# Designing a minibinder against a Larsenimonas HMA domain

The target, an HMA domain-containing protein from Larsenimonas (possibly just one domain of it): MAKVKTGDTGMAMAFTLEGLKTTDDVNQATTALMMLDGVDSVEIGLSFAHVDGQTSLEQVNRALSPLGFKARKG

The starting design, a 93-residue minibinder: SREEEELRRLRRDSLRDVKRLAKRAGVSAEEMEGYFQALLDALEVASKRGGISVELLRELFERLRAKIKGGDAALLEELKRKAKRFVERVRAQ

In silico complex, binder last:
């Protein structure tokens, strides 16, 4: 059972991720995205990221590109 | 190594800048230093575990220092929140 708190963190954003294969990859992506300006929290799997806060696809890809990962909206 | 020496320099300079910013913002320099130190420690733990590369770690330290130099009270609050959340994630691993 999940509680949904609207208004606490602003916006929720969803991305599809490519290039992640292992738990270490998920941890690397989590670290990179958590450190982005305006990002309050993230939920990341091998193929998806849900981001609470305010960021952009451009910023997300700037953070993920050095790791060998890619994101697109949705 | 050279990367480790650069990280130590960035940590030292950033901690100094965070304390200066905290004093300008009217908040506890000791509290903010503690949160920032915890954040940097957690980032280093993540790097050692293979969660981030040394190159990414250095880039994050550089970005944090640059933000602190141009920052204000709002940045300090964001830094405190990030420190708490990131440390919690690293400890849960």
């Amino acid at each position: 059972m999940a509680k949904v708190k609207t208004g606490d963190t602003g916006m929720a954003m969803a991305f599809t991720l490519e290039g992640l294969k292992t738990t270490d990859d998920v941890n690397q992506a989590t670290t990179a995205l958590m450190m982005l300006d305006g990002v309050d929290s993230v939920e990341i799997g091998l193929s998806f990221a849900h981001v609470d806060g305010q960021t952009s696809l451009e910023q997300v890809n700037r953070a993920l590109s050095p790791l060998g990962f890619k994101a697109r909206k949705g | 190594s050279r990367e480790e020496e650069e990280l130590r320099r960035l940590r030292r300079d950033s901690l100094r800048d965070v304390k200066r910013l905290a004093k300008r913002a009217g908040v506890s320099a000791e509290e903010m230093e503690g949160y920032f130190q915890a954040l940097l420690d957690a980032l280093e733990v993540a790097s050692k575990r293979g969660g981030i590369s040394v190159e990414l770690l250095r880039e994050l330290f550089e970005r944090l220092r640059a933000k602190i130099k141009g920052g204000d009270a709002a940045l300090l609050e964001e830094l405190k929140r990030k420190a708490k959340r990131f440390v919690e994630r690293v400890r849960a691993q």

The site ran along a target helix bearing Asn27, Gln28, Thr31, Met34 and Met35, through a loop containing Asp37, and into a strand at Asp40. A neighbouring target helix added Arg62, Pro66 and Leu67. The binder faced this surface with its second, third and fourth helices and the loop after the second.

All structures and changes in binding described here were predicted by computer, not measured. A script chose the mutations, and each variant was compared with the running best, initially the starting design. Mutation names always refer to the binder.

## The nonpolar patch at target Thr31 and Met35

Leu39Met + Ile52Val was predicted to bind worse. Binder Leu39 had rested against target Met35, and Ile52 against target Thr31. Both replacements were nonpolar, but methionine is more flexible and valine a carbon shorter, so the fit may have loosened. The variant could not be placed reliably on the target, leaving its contacts unknown.

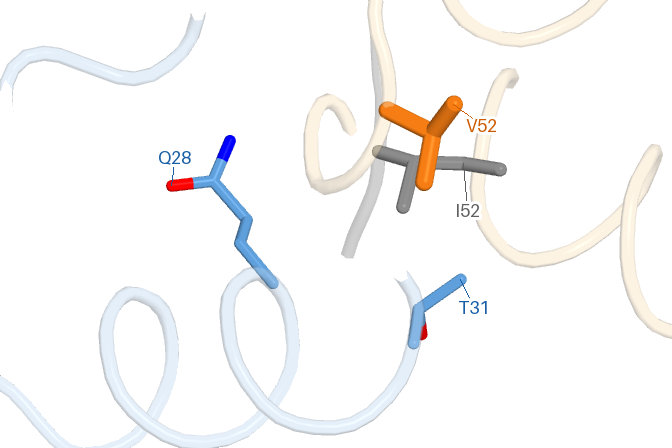
Ile52Val beside target Gln28 and Thr31, with the old side chain gray, the new one orange and target residues blue. These views use one predicted model apiece and draw its polar contacts as dashes; the text counts only contacts that most of the models share.

With Leu39Tyr + Leu60Ile, computed binding went down. Both binder leucines had touched target Met35. Tyrosine brings a bulky ring and isoleucine branches closer to the backbone, so either could have disturbed that packing, though no dependable pose emerged to show it.

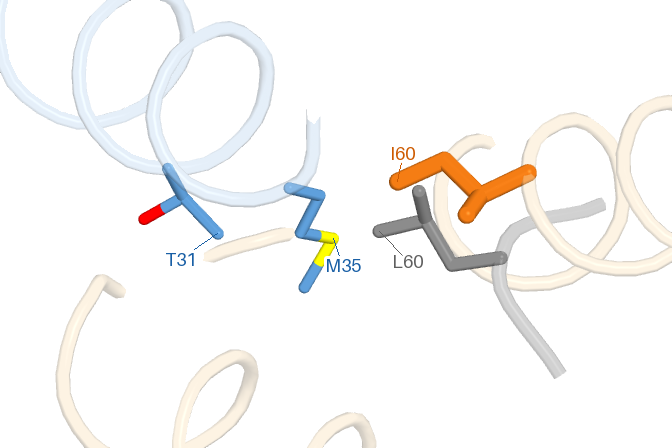
Leu60Ile near target Thr31 and Met35.

Ile52Ser + Arg81Lys was expected to be a weaker binder, and its position on the target was uncertain. Binder Arg81 had only grazed target Asp40, and lysine kept its charge. The likelier cost was trading the nonpolar contact with target Thr31 for a small, polar serine.

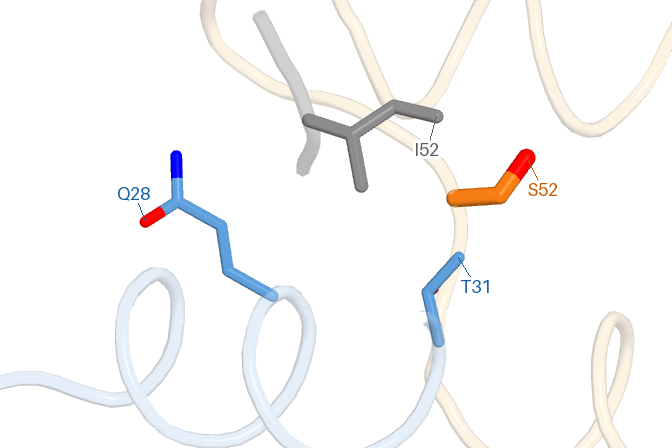
Ile52Ser, overlaid on the starting pose, with target Gln28 and Thr31.

Leu60Ala + Lys67Ile was predicted to impair binding. Alanine removed most of a side chain that had met target Met35, while isoleucine could not replace the salt bridge from binder Lys67 to target Asp37. Either loss might explain why the complex was poorly defined.

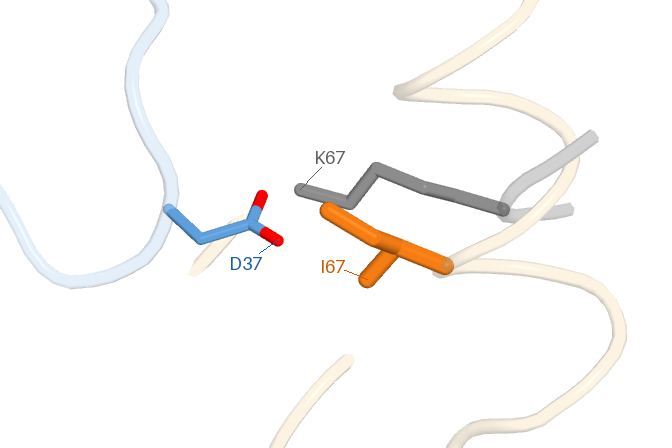
Lys67Ile, overlaid on the starting pose, with target Asp37.

Computed binding fell for Ile52Thr + Lys67Asn, which had no clear docking position. Threonine is branched like isoleucine but offered less nonpolar surface to target Thr31. Asparagine can form hydrogen bonds, but lacked the charge and reach that lysine had brought to target Asp37.

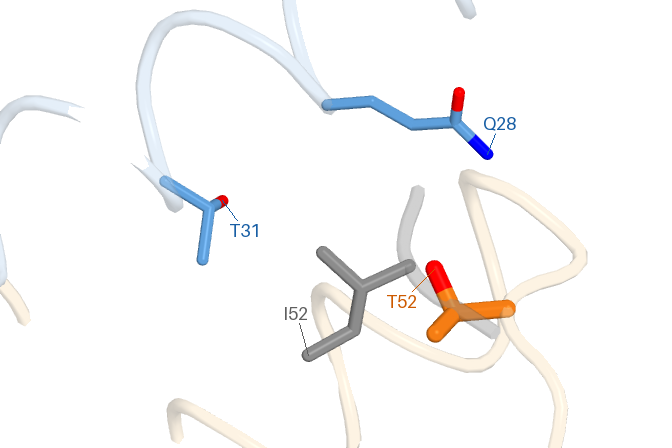
Ile52Thr, overlaid on the starting pose, with target Gln28 and Thr31.

Ile52Ala + Gln93His was predicted to bind worse. Alanine left only a methyl group where the binder had covered target Thr31, and histidine changed the geometry of the terminal residue that had hydrogen-bonded to target Asn27. The modelled arrangement was too uncertain to say which mattered.

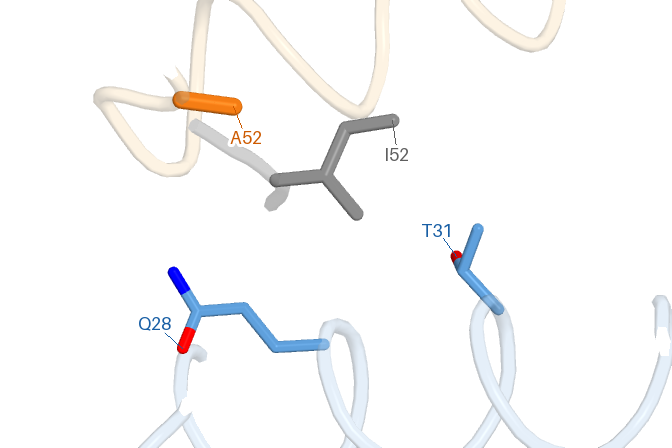
Ile52Ala, overlaid on the starting pose, with target Gln28 and Thr31.

## The target strand and the helix beside it

Ser53Asn + Arg85Gln lowered computed binding and left the pose unresolved. Binder Ser53 had made no lasting target contact, whereas Arg85 had donated a hydrogen bond to the backbone of target Asp40. A shorter, neutral glutamine may have been less suited to that acidic stretch.

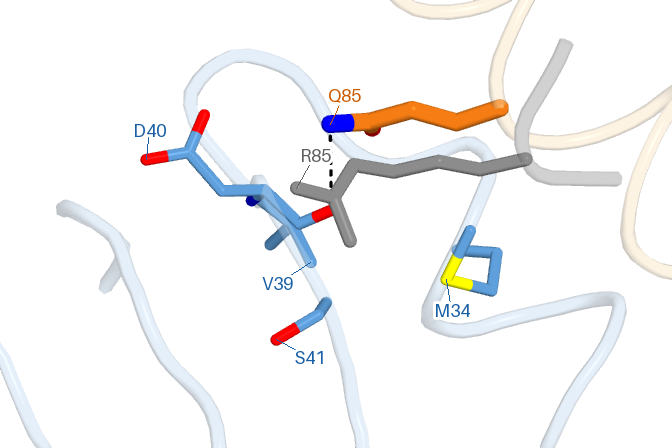
Arg85Gln with target Met34, Val39, Asp40 and Ser41.

Arg81Tyr + Phe86Trp was expected to be a weaker binder. It removed a positive charge near target Asp40 and enlarged the ring that had lain against target Thr31. Tryptophan might have crowded that spot, but there was no trustworthy structure in which to check.

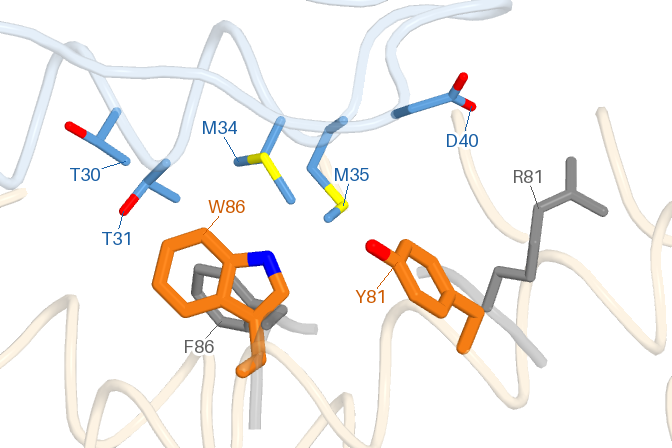
Arg81Tyr and Phe86Trp with target Thr30, Thr31, Met34, Met35 and Asp40.

For Leu39Asn + Leu56Glu, predicted binding declined and no convincing complex formed. The binder leucines had contacted target Met35 and Leu67, respectively. Burying an amide or a carboxylate against such side chains usually costs its bonds to water with little in return.

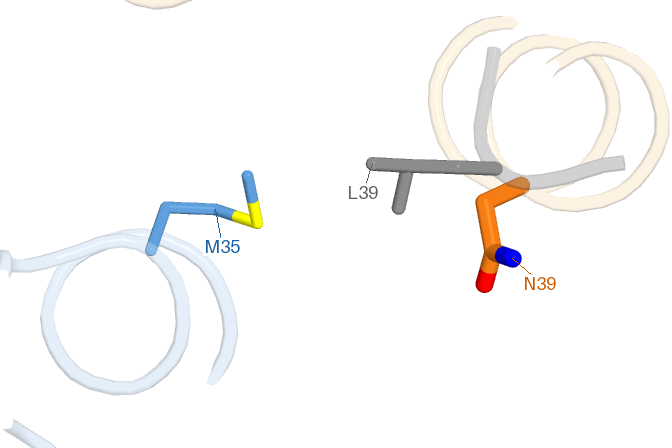
Leu39Asn, overlaid on the starting pose, with target Met35.

Ile52Thr + Arg89Asn was predicted to bind worse, without a well-defined pose. Binder Arg89 had stretched across target Thr30 and Val42 and hydrogen-bonded to the latter's backbone. Asparagine was probably too short for that job, while threonine thinned the cover over target Thr31. The starting design remained the running best.

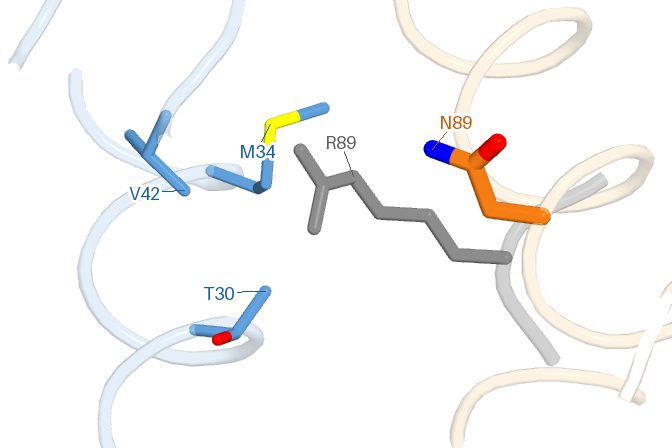
Arg89Asn, overlaid on the starting pose, with target Thr30, Met34 and Val42.

## Around target Gln28 and Asp37

Gly50Ser + Lys67Arg was predicted to bind far better. Binder Ser50 kept glycine's backbone hydrogen bond to target Gln28 and added packing against target Asn27 and Gln28. Arg67 preserved the salt bridge to target Asp37, using a guanidinium group well suited to pairing with a carboxylate.

Elsewhere, binder Leu56, Lys82 and Phe86 gained packing against target Pro66, Met34 and Met35, respectively. Binder Leu64 lost its packing on target Met35, and Glu78 no longer sat close to the like-charged target Asp37. The interface seemed to have settled more snugly, though neither mutation could be credited alone. Both were carried forward.

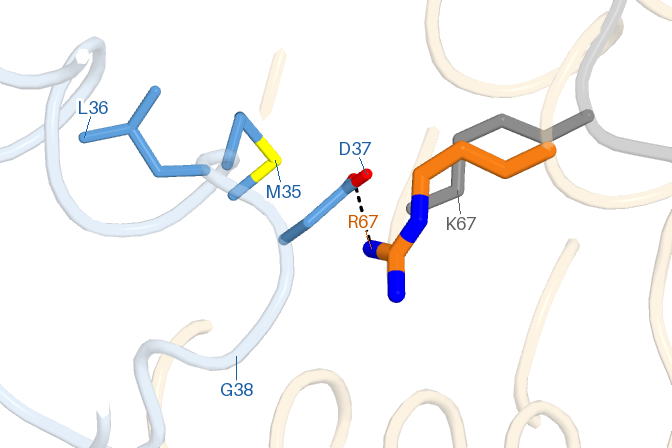
Lys67Arg with target Met35, Leu36, Asp37 and Gly38.

Arg67Ala + Arg85Gln sent computed binding sharply down, and the binder could no longer be positioned with confidence. The two arginines had supplied the salt bridge to target Asp37 and both packing and a backbone hydrogen bond at target Asp40. Removing both positive charges probably left this acidic edge poorly matched.

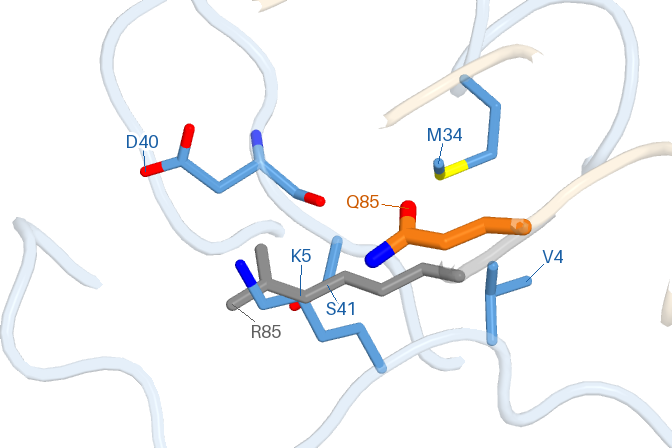
Arg85Gln with target Val4, Lys5, Met34, Asp40 and Ser41.

Ile52Met + Phe61Ile was predicted to improve binding and became the running best. Binder Met52 lay against target Gln28 and Thr31, as isoleucine had, and position 61 made no persistent target contact before or after. Binder Leu60 gained target Ala32, but Lys82 lost its packing on target Met34, and Glu78 again approached target Asp37. These contacts did not clearly explain the gain. Methionine's flexible reach or repacking within the binder could have helped.

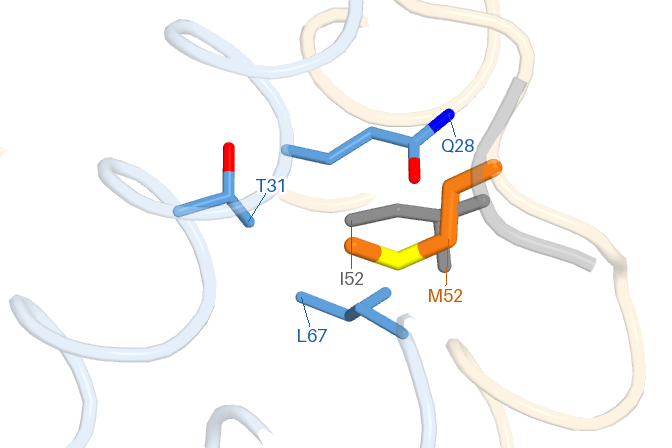
Ile52Met with target Gln28, Thr31 and Leu67.

## The faces at target Met34 and Pro66

Arg85Asn + Phe86Glu was expected to be a much weaker binder and gave no reliable pose. Binder Phe86 had by now spanned target Thr31, Met34 and Met35, a largely nonpolar surface ill suited to glutamate. Asparagine also shortened and neutralized the side chain that had leaned on target Asp40.

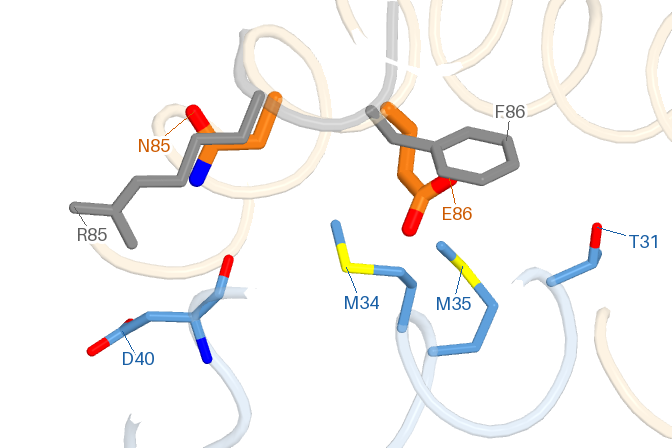
Arg85Asn and Phe86Glu, overlaid on the running best's pose, with target Thr31, Met34, Met35 and Asp40.

With Leu56Val + Arg89Tyr, computed binding went up. Binder Val56 touched both target Pro66 and Leu67, where leucine had recently packed only against Pro66. Tyr89 gave up arginine's hydrogen bond to the target Val42 backbone, but kept target Thr30, added packing on target Met34 and hydrogen-bonded to target Asn27. A ring tipped with a hydroxyl plausibly suited this mixed surface, although valine may have contributed too. The pair joined the running best.

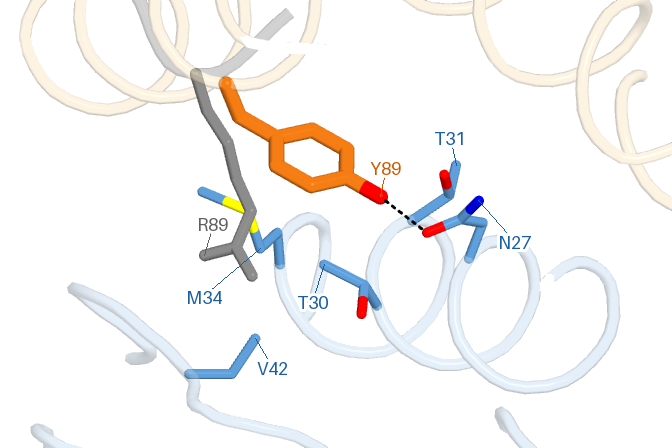
Arg89Tyr with target Asn27, Thr30, Thr31, Met34 and Val42.

## Binder helices 2 and 3 near target Met35

Leu43Glu + Ala46Gly was predicted to impair binding severely, with no settled placement on the target. Glutamate put a charge where binder Leu43 had packed against target Met35. Ala46 had only brushed target Thr31, but glycine in its place may have destabilized the binder's second helix.

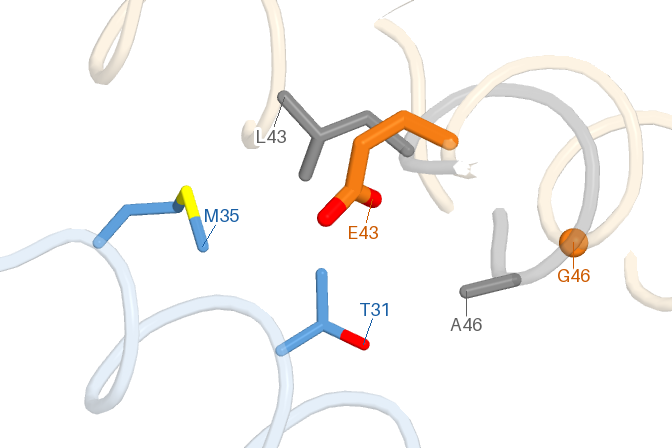
Leu43Glu and Ala46Gly, overlaid on the running best's pose, with target Thr31 and Met35.

Leu64Arg + Tyr89Leu was predicted to bind far worse. Binder Leu64 had scarcely reached target Met35, and arginine formed a new salt bridge to target Asp37. Leu89, however, kept only target Met34, losing tyrosine's contacts with target Asn27 and Thr30. The pose shifted, binder Arg63 lost its packing and backbone hydrogen bond at target Arg62, and Lys82 lost its packing on target Met35. The added salt bridge apparently could not offset these losses.

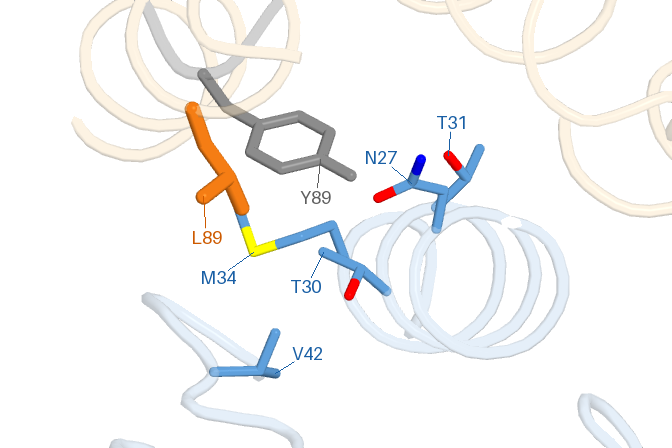
Tyr89Leu with target Asn27, Thr30, Thr31, Met34 and Val42.

Computed binding dropped steeply with Met52Tyr + Leu64Val. Binder Tyr52 retained methionine's packing against target Gln28, Thr31 and Leu67 and added hydrogen bonds to the backbone of target Gln28 and Ala32. Val64, like leucine, hardly met target Met35.

Nearby, binder Val56 lost target Leu67, Leu60 exchanged target Ala32 for Met35, and Arg63 lost its hydrogen bond to the target Arg62 backbone. The rigid ring may have displaced its neighbours, or valine may have weakened the binder's third helix.

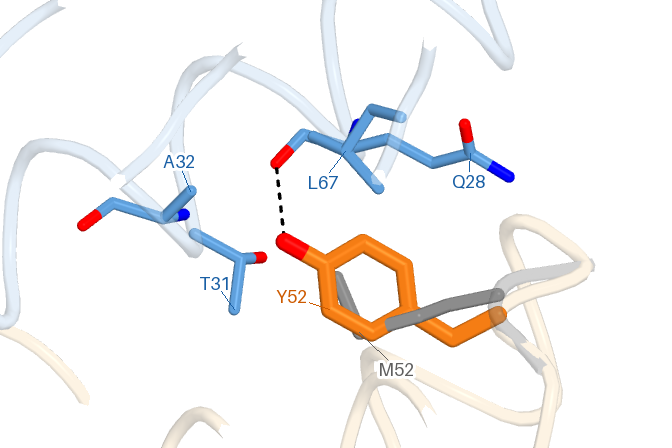
Met52Tyr with target Gln28, Thr31, Ala32 and Leu67.

Val56Ala + Leu64Tyr was expected to be a far weaker binder. Binder Ala56 barely reached target Leu67, where valine had packed against both it and target Pro66. Tyr64 made fuller contact with target Met35, but binder Phe86 lost that residue and Tyr89 lost target Met34. The new ring may have competed for space while alanine left a gap.

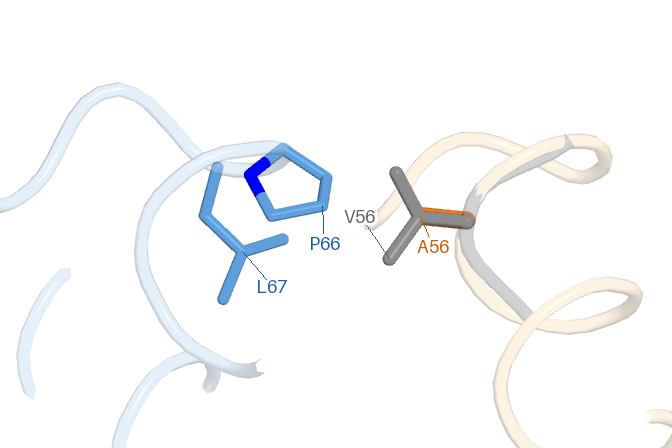
Val56Ala with target Pro66 and Leu67.

## What the predictions favor at this site

The best design overall carried Gly50Ser + Ile52Met + Leu56Val + Phe61Ile + Lys67Arg + Arg89Tyr. It was predicted to bind far better than the start, with a confidently modelled interface.

Its sequence: SREEEELRRLRRDSLRDVKRLAKRAGVSAEEMEGYFQALLDALEVASKRSGMSVEVLRELIERLRARIKGGDAALLEELKRKAKRFVEYVRAQ

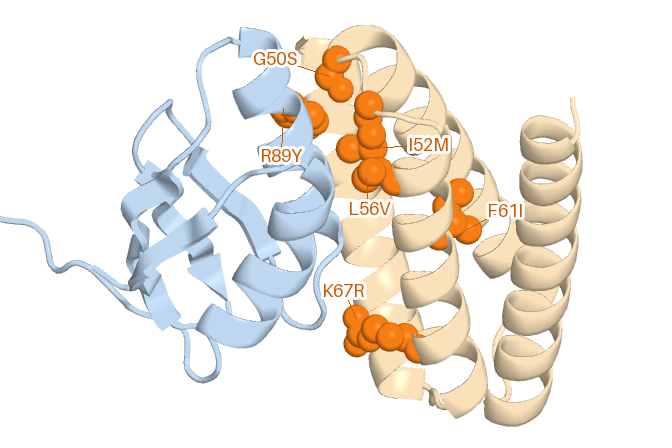
The whole final complex, with the target pale blue, the binder pale orange and side chains that differ from the start as orange spheres.

Mutations always came in pairs, so preferences at single positions remain inferences. At the centre, the predictions favored nonpolar side chains of the right size: binder Leu39 and Leu43 on target Met35, Leu60 on target Ala32, and Phe86 across target Thr31, Met34 and Met35. Flexible Met52 reached target Gln28, Thr31 and Leu67, while compact Val56 covered target Pro66 and Leu67.

Along the target's acidic loop and strand, they favored long, positive side chains, with binder Arg67 at target Asp37 and Arg85 at target Asp40. Binder Lys82, never mutated, hydrogen-bonded to the backbone of target Met34, Leu36 and Val39. Around target Asn27 and Gln28, the preferred design used a small serine at binder position 50 and a tyrosine at 89 that combined packing with a hydrogen bond.

The predictions argued against putting charged or small polar residues on the nonpolar patch, shrinking binder positions 52, 56 or 60 to alanine, and removing the positive charges at 67 and 85. Every variant replacing binder Leu64 also fared much worse, despite that residue's slight target contact. A new salt bridge or hydrogen bond was not enough to raise computed binding when the surrounding packing was lost.